A nanobody against a DUF6593 domain-containing protein

The site on this DUF6593 domain-containing protein from Exidia glandulosa HHB12029 posed a problem of mixed chemistry. Nonpolar side chains on helices and strands lay among charged loops, so a binder had to cover hydrocarbon without leaving polar groups buried and unpaired. All structures and outcomes here came from prediction, not measurement, and real binding may differ.

Target: MELAFTGCGPLNAVVASKNDEISYSIRTAYSLSKMSTTISHTRDGGRVALIEWPAFGPNLLTLGEERVSPSSSSTSSSSSIRVGTYLKRETWYSNSRSFEYDGTLYTWVDVPFKSLRLVADGEKVPIAVLTECPFKKTRLSISTEGLVSVNSDTILVTALIMLHKRRQRRKKRHAASGGGP

Starting nanobody: QVQLVESGGGVVQTGDSLMLSCTVSGHIPSNYLVGWFRQTPRKQREFVAAINWYVNVAIYGNSVKGRFTVSRDNAKNMVYLRMNSLKPEDTAVYFCAVIRQVLFKRPSPENVDYWGQGTQVTVSS

A model of the two together, with the target as the first chain:
């Protein structure tokens, strides 16, 4: 399955398959203290995830719809957790990040100048590939095995985080090269 | 409010096929799954298979991959479980469920907002 990004950037796009069988809306709101990215299913606007990028402190991931709980003891969808808790760096000097799904470790392999590749532990063949090309839409390819092994929502949310972080590193390198010693 | 009614359970022999049906009443949120859990005596409910109500993408438990197929018919408000190559180990009460999808995990009973009453499937050796 191949999903194409259509929009001004990865945090403000529609991400859809050719037949619209899978379609996501990604929108980012800006405030003085943070940037907030909402990932939703396009069909009915149901929220998949909320990512908060605060000016200070860790990036936060909130899963699913935010619902008002009747009490603090009830099951609530308001649990936010640090992005780094679910999508951990492999090492301090590596840009690759890993998450666990159903007892299996999955790694987004981030090598400069190469597509981002999602690989299950012990495997070489990627289950998902995120590709940026000059003058072409960004694309997320998910294998049939990937769709059975890890749900598409998880693959998209983690891919988006990886792509955004890669783009931020690219911006910082450009600014540093123009800033001098 | 959501209601779930299962049908199609029964007694079959090893190697047989069986199809379970679930009638879904009410609104299903967009990031939710409708699917199936099963329970044997003295065990917790085990995830079997689920499908996203609005996007045609299915998820399978490891024990049923390649043998079971989940499908949906939103015009009829139905979810189906086609069970092929049945084994005595598949004997259980099968529950239709509305499942809150959680990133990073397969569905567990803690993610279920609504359960059906269950239907017995018995596979004789």
């Amino acid at each position: 399955m191949e999903l194409a990004f259509t929009g001004c950037g990865p945090l403000n796009a529609v991400v859809a398959s050719k037949n619209d069988e899978i379609s996501y809306s990604i929108r980012t709101a800006y405030s003085l203290s943070k940037m907030s990215t909402t990932i939703s299913h396009t069909r009915d606007g149901g929220r998949v995830a909320l990512i908060e990028w605060p000016a200070f402190g860790p990036n936060l991931l909130t899963l699913g719809e935010e619902r008002v709980s009747p009490s603090s003891s009830s099951t609530s969808s308001s649990s936010s957790i640090r992005v780094g808790t679910y999508l951990k760096r492999e090492t301090w000097y590596s840009n690759s990040r890993s998450f666990e799904y159903d007892g299996t470790l999955y790694t987004w392999v981030d090598v400069p100048f190469k597509s981002l590749r999602l690989v299950a532990d012990g495997e070489k063949v990627p289950i998902a590939v995120l590709t940026e090309c000059p003058f072409k839409k960004t694309r997320l390819s998910i294998s049939t095995e990937g769709l059975v092994s890890v749900n598409s929502d998880t693959i998209l949310v983690t891919a988006l985080i990886m792509l955004h972080k890669r783009r931020q590193r690219r911006k910082k390198r450009h600014a540093a090269s123009g800033g001098g010693p | 409010q959501v209601q779930l009614v299962e049908s199609g359970g029964g007694v079959v022999q090893t190697g047989d096929s069986l199809m379970l049906s679930c009638t879904v009443s009410g609104h299903i949120p967009s990031n939710y799954l409708v699917g199936w859990f099963r329970q044997t005596p003295r065990k917790q409910r085990e995830f079997v298979a689920a499908i996203n109500w609005y996007v045609n993408v299915a998820i399978y438990g490891n024990s049923v991959k390649g043998r079971f197929t989940v499908s949906r018919d939103n015009a009829k408000n139905m979810v189906y479980l086609r069970m092929n190559s049945l084994k005595p180990e598949d004997t259980a009460v099968y529950f239709c469920a509305v499942i809150r999808q959680v990133l990073f995990k397969r569905p567990s009973p803690e993610n279920v907002d609504y359960w059906g009453q269950g239907t017995q499937v018995t596979v004789s050796s």

Numbering ran sequentially along each chain, without an antibody scheme. The starting nanobody, which had no reliable pose, served as the first lead.

(1) Val55Leu/Asn56Thr altered two CDR2 residues with no assignable contacts. Introduced into the current lead, the pair produced no net change in predicted binding. The pose remained uncertain, and neither substitution was kept.

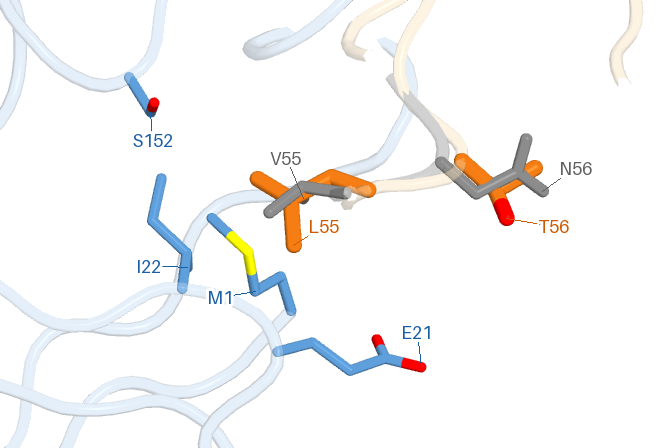
Val55Leu/Asn56Thr near target Met1, Glu21 and Ile22, with old side chains gray, new ones orange and target residues blue. These views use one predicted model apiece and draw its polar contacts as dashes; the discussion ignores those that don't recur across predictions.

(2) Asn52Asp added a negative charge to CDR2, again where no partners could be assigned. The result was a binder likely looser than the current lead, and it was dropped. Without a dependable pose, the cause remained unknown.

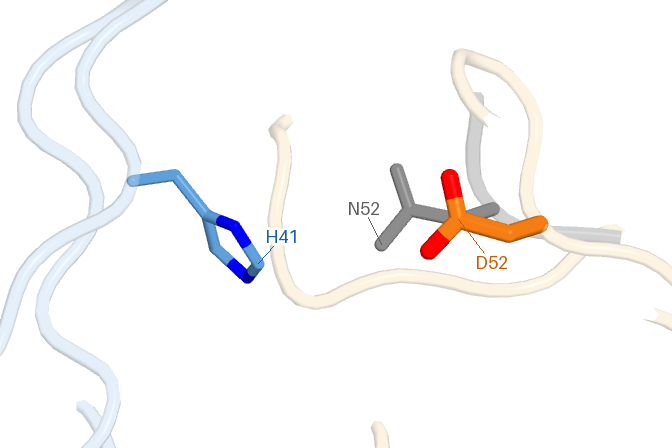
Asn52Asp beside target His41.

(3) Arg106Pro/Val112Ala changed two CDR3 residues whose contacts were likewise undefined. The predicted affinity exceeded that of the current lead, and this mutant took its place. A credible pose emerged, with Pro106 against target Tyr101 and Asp102 and Ala112 making no consistent contact. Proline may have stiffened the loop, although neither substitution was tested alone.

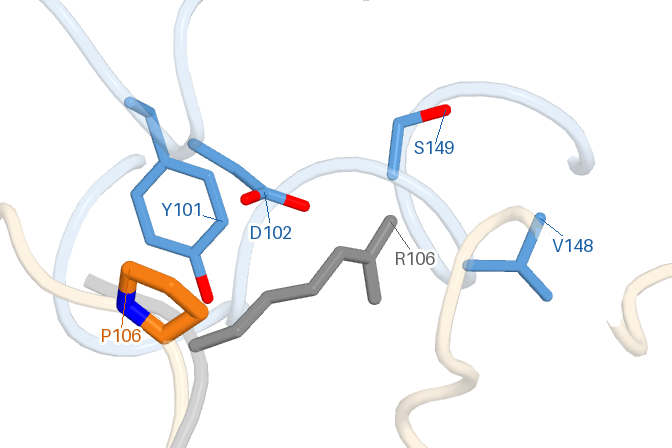
Arg106Pro with target Tyr101 and Asp102.

(4) Tyr54Leu/Val55Phe replaced a CDR2 tyrosine that rested on target Arg43 and made a backbone hydrogen bond there, and a valine lying against target Ile22. Modelled with the target, the mutant seemed a weaker binder and was discarded. Its pose became uncertain; leucine may have suited the arginine poorly, or phenylalanine may have been too bulky.

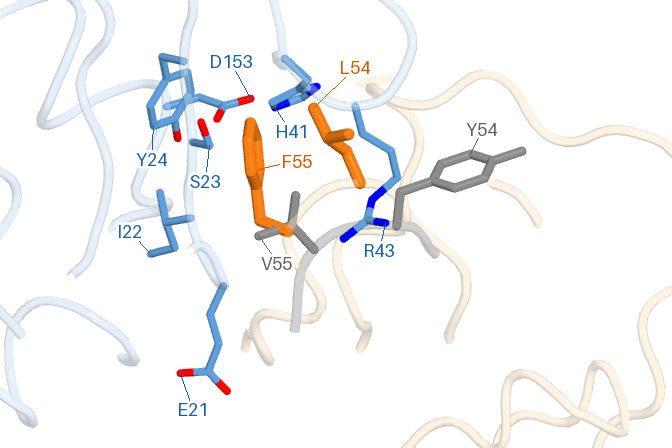
Tyr54Leu/Val55Phe overlaid on the earlier pose, near target Ile22 and Arg43.

(5) Val102Phe enlarged a CDR3 residue that only grazed target Asn151. It produced a large loss in predicted binding and was rejected. No reliable pose survived, suggesting that sparse contact had not meant room for a ring.

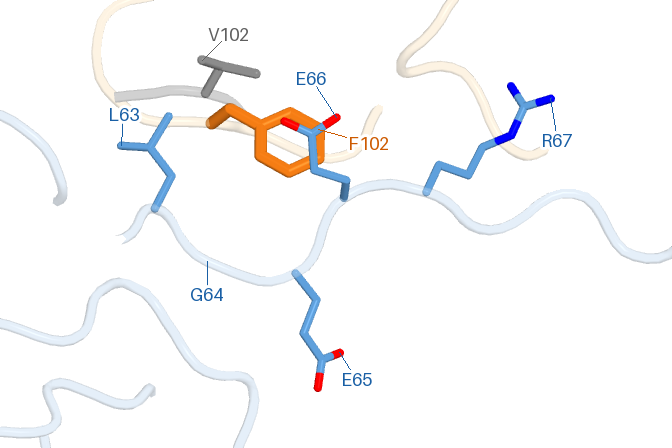
Val102Phe beside target Leu63 through Arg67.

(6) Lys105Gly/Pro106Arg removed a CDR3 lysine that brushed target Tyr101 and Asn151, along with the proline lying on target Tyr101 and Asp102. The binder was likely far looser than the current lead, which stood. The pose was undefined, as in earlier Arg106 designs. Gaining glycine and losing proline could each have made the loop too flexible.

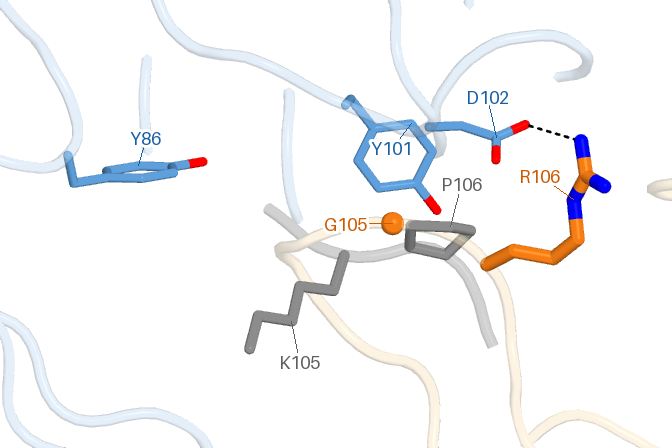
Lys105Gly/Pro106Arg near target Tyr86, Tyr101 and Asp102.

(7) Glu110Leu/Asp113Trp removed two CDR3 acids: Glu110 had no steady partner, while Asp113 formed a salt bridge with target Arg67. The predicted affinity far exceeded that of the current lead, and both substitutions were adopted. Leu110 met target Ser69 and Pro70; Trp113 lay against target Glu66, Arg67 and Thr75, with a backbone hydrogen bond to Arg67. Elsewhere, binder Ser30 traded a hydrogen bond with target Asp44 for one with Arg43. Together, the new packing surfaces apparently outweighed the lost ion pair.

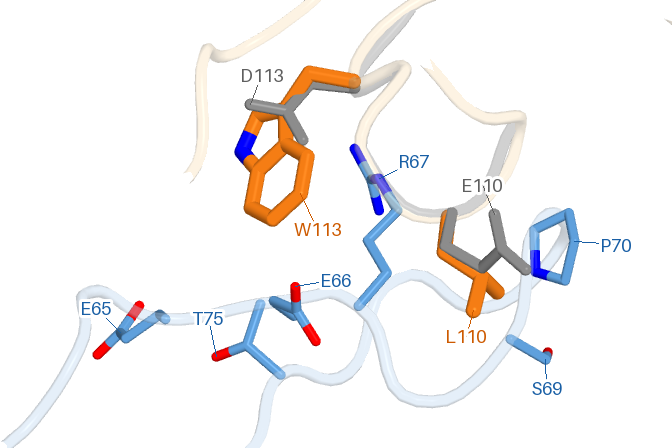
Glu110Leu/Asp113Trp with target Glu66, Arg67, Ser69, Pro70 and Thr75, the old binder overlaid on the new pose.

(8) Ser30Arg/Tyr54Glu replaced two neighbors of target Arg43: Tyr54 rested on it, while Ser30 in CDR1 hydrogen-bonded to it and also engaged target His41 and Asp44. In the modelled complex, the mutant appeared a much weaker binder and was set aside. Its placement became unreliable. Crowding and repulsion between binder Arg30 and target Arg43 were plausible, but the glutamate's share was unknown.

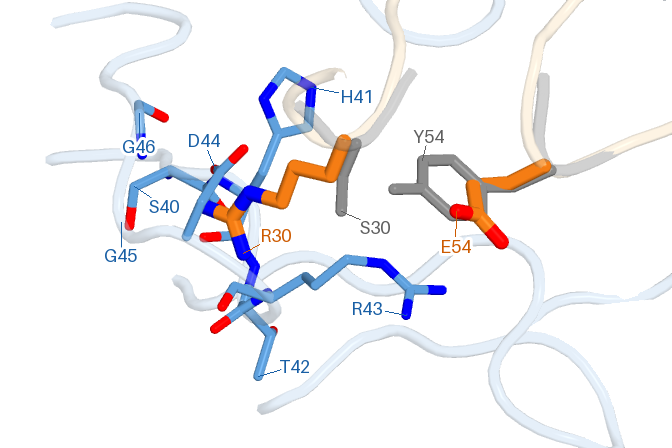
Ser30Arg/Tyr54Glu overlaid on the earlier pose, near target His41, Arg43 and Asp44.

(9) Pro29Ser/Trp113Arg exchanged a CDR1 proline that skimmed target Asp44 and the tryptophan covering target Glu66, Arg67 and Thr75. The pair caused a large drop in predicted binding and was not retained. No dependable pose remained. Binder Arg113 may have repelled target Arg67, or losing proline may have loosened CDR1.

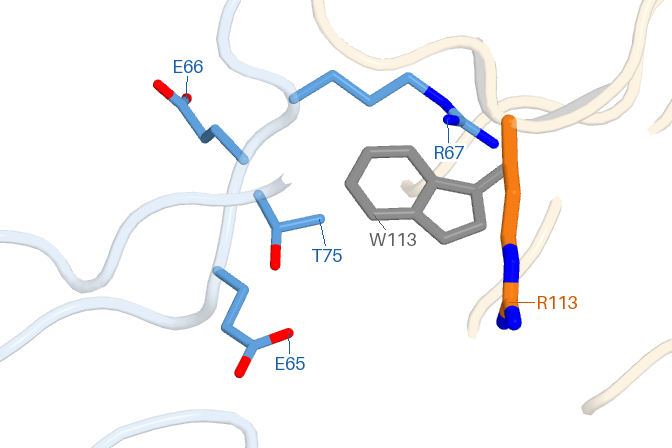
Trp113Arg overlaid on the earlier pose, near target Glu66, Arg67 and Thr75.

(10) Val55Ile added one carbon to a CDR2 residue touching target Met1, Glu21 and Ile22. This gave a binder likely tighter than the current lead, which it replaced. Ile55 contacted only target Ile22, while binder Trp115 gained a hydrogen bond to the target Pro70 backbone and binder Ser30 lost its bond to Arg43. A snugger nonpolar fit was possible, but the contacts offered no clear explanation.

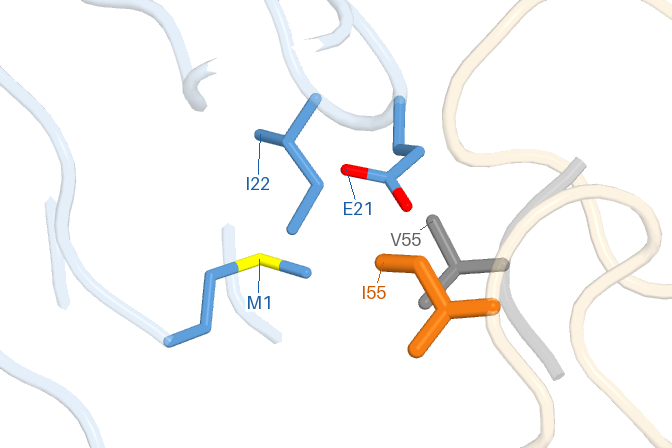
Val55Ile with target Met1, Glu21 and Ile22.

(11) Ala58Val/Ala112Val enlarged a CDR2 alanine at the edge of target Val148 and a CDR3 alanine whose backbone now hydrogen-bonded to target Arg67. The computed affinity trailed far behind that of the current lead, so both alanines stayed. The valines made only glancing contact, and the Arg67 bond disappeared. Binder Val57 and Ile59 also left target Val148, and binder Asn31 lost its bond to target Ser152, suggesting that added bulk had displaced the loops.

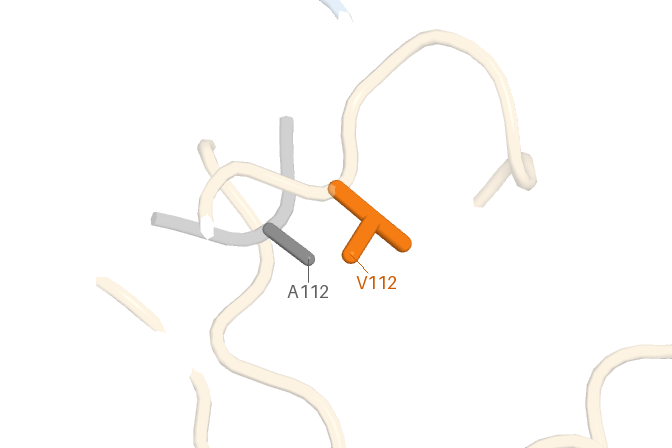
Close-up of Ala112Val, with no target residue near enough to draw.

(12) Leu103Tyr altered a CDR3 leucine nestled between target strand residues Val48, Ala49 and Leu63 and helix residues Asp153, Thr154 and Val157. The modelled mutant seemed a far weaker binder and was abandoned. It had no trustworthy pose, probably because this largely nonpolar pocket could not accommodate a longer, rigid side chain ending in a hydroxyl.

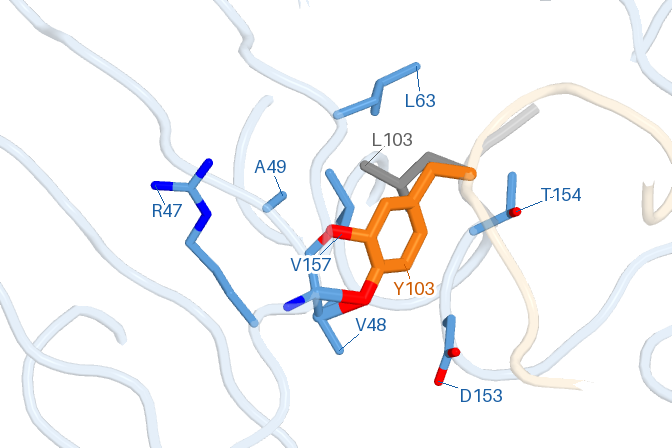
Leu103Tyr among target Val48, Ala49, Leu63, Thr154 and Val157.

(13) Tyr54Asp replaced a CDR2 ring that by then only brushed target Glu21. It produced a gain in predicted binding and became part of the lead. Asp54 formed a salt bridge with target Arg43, and binder Ser30 regained its hydrogen bond there, although a few contacts elsewhere lapsed. Charge pairing was the likely benefit; the earlier Glu54 was longer and had been accompanied by Arg30, which could have masked any such effect.

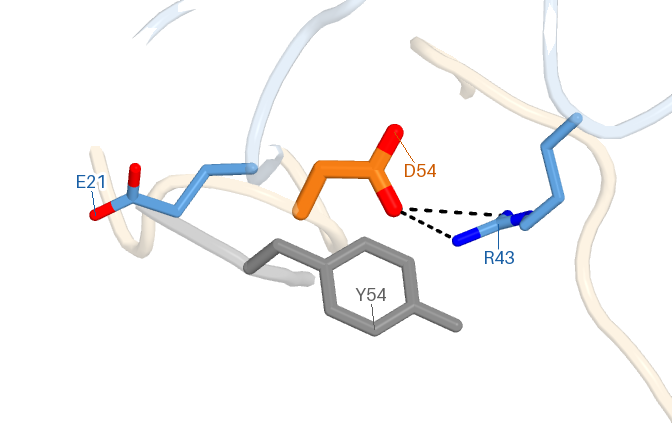
Tyr54Asp with target Glu21 and Arg43.

(14) Asn111Trp placed a large ring at a CDR3 position lacking steady target contact. The binder was likely on par with the current lead, which was retained. Trp111 found no lasting partner either, so its extra surface presumably went unused.

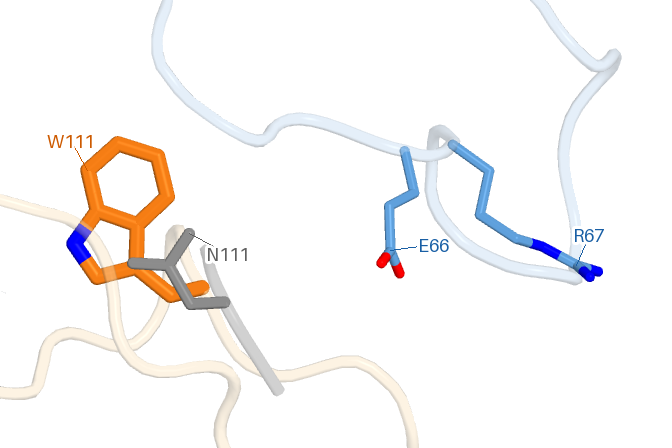
Asn111Trp near target Glu66 and Arg67.

(15) Arg100Lys/Leu110Ser changed a CDR3 arginine hydrogen-bonded to the target Glu65 backbone and a leucine that no longer made consistent contact. The expected affinity roughly equalled that of the current lead, and the pair was not adopted. Lys100 preserved the bond, and Ser110 grazed target Pro70. Either basic donor apparently sufficed at 100, and leucine seemed dispensable at 110.

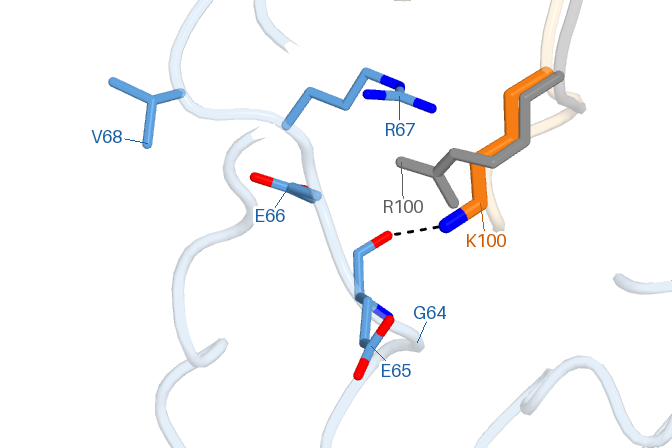
Arg100Lys beside target Gly64, Glu65 and Glu66.

(16) Ile55Asn/Val102Ile replaced the isoleucine, now touching target Met1, Glu21 and Ile22, and a valine whose backbone hydrogen-bonded to target Asn151. In the model, the mutant appeared a weaker binder and was rejected. Ile102 kept the bond, but Asn55 touched only Glu21. Lost nonpolar packing was a likely cause, though extra bulk at 102 may have contributed.

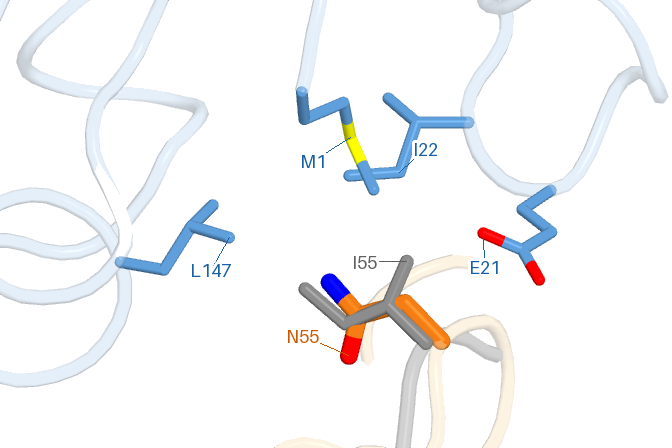
Ile55Asn with target Met1, Glu21 and Ile22.

The best design was mutant 13, carrying Tyr54Asp/Val55Ile/Arg106Pro/Glu110Leu/Val112Ala/Asp113Trp. It had a confidently modelled interface and was predicted to bind far better than the starting nanobody.

Final nanobody: QVQLVESGGGVVQTGDSLMLSCTVSGHIPSNYLVGWFRQTPRKQREFVAAINWDINVAIYGNSVKGRFTVSRDNAKNMVYLRMNSLKPEDTAVYFCAVIRQVLFKPPSPLNAWYWGQGTQVTVSS

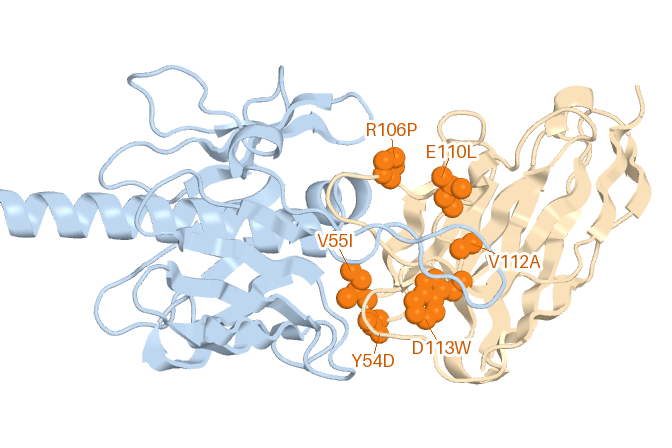
The final complex, with the target pale blue, the binder pale orange and side chains differing from the start as orange spheres.

The predictions favored a nonpolar CDR3 core between the target's strands and helices. Binder Leu103 occupied one pocket, while Phe104, never varied, lay against target Leu61, Leu63, Tyr86, Phe99, Thr154 and Thr158. In CDR2, branched aliphatic Ile55 and Val57 covered target Ile22 and Val148, respectively.

Polar contacts surrounded this core. Target Arg43 was best matched by an aspartate at binder position 54 and a small serine at 30. Binder Asn31 bonded to target Ser152 and Asp153, and a basic residue at 100 to the target Glu65 backbone. Pro106, Ala112 and Trp113 belonged to the favored CDR3, although each arrived in a pair and the last two made no steady contact in the final model.

The predictions disfavored aromatic rings at binder positions 102 and 103, and aspartate at 52. On the less certain evidence of paired substitutions, they also argued against arginine at 30, 106 or 113, asparagine or phenylalanine at 55, and added bulk at 58 or 112.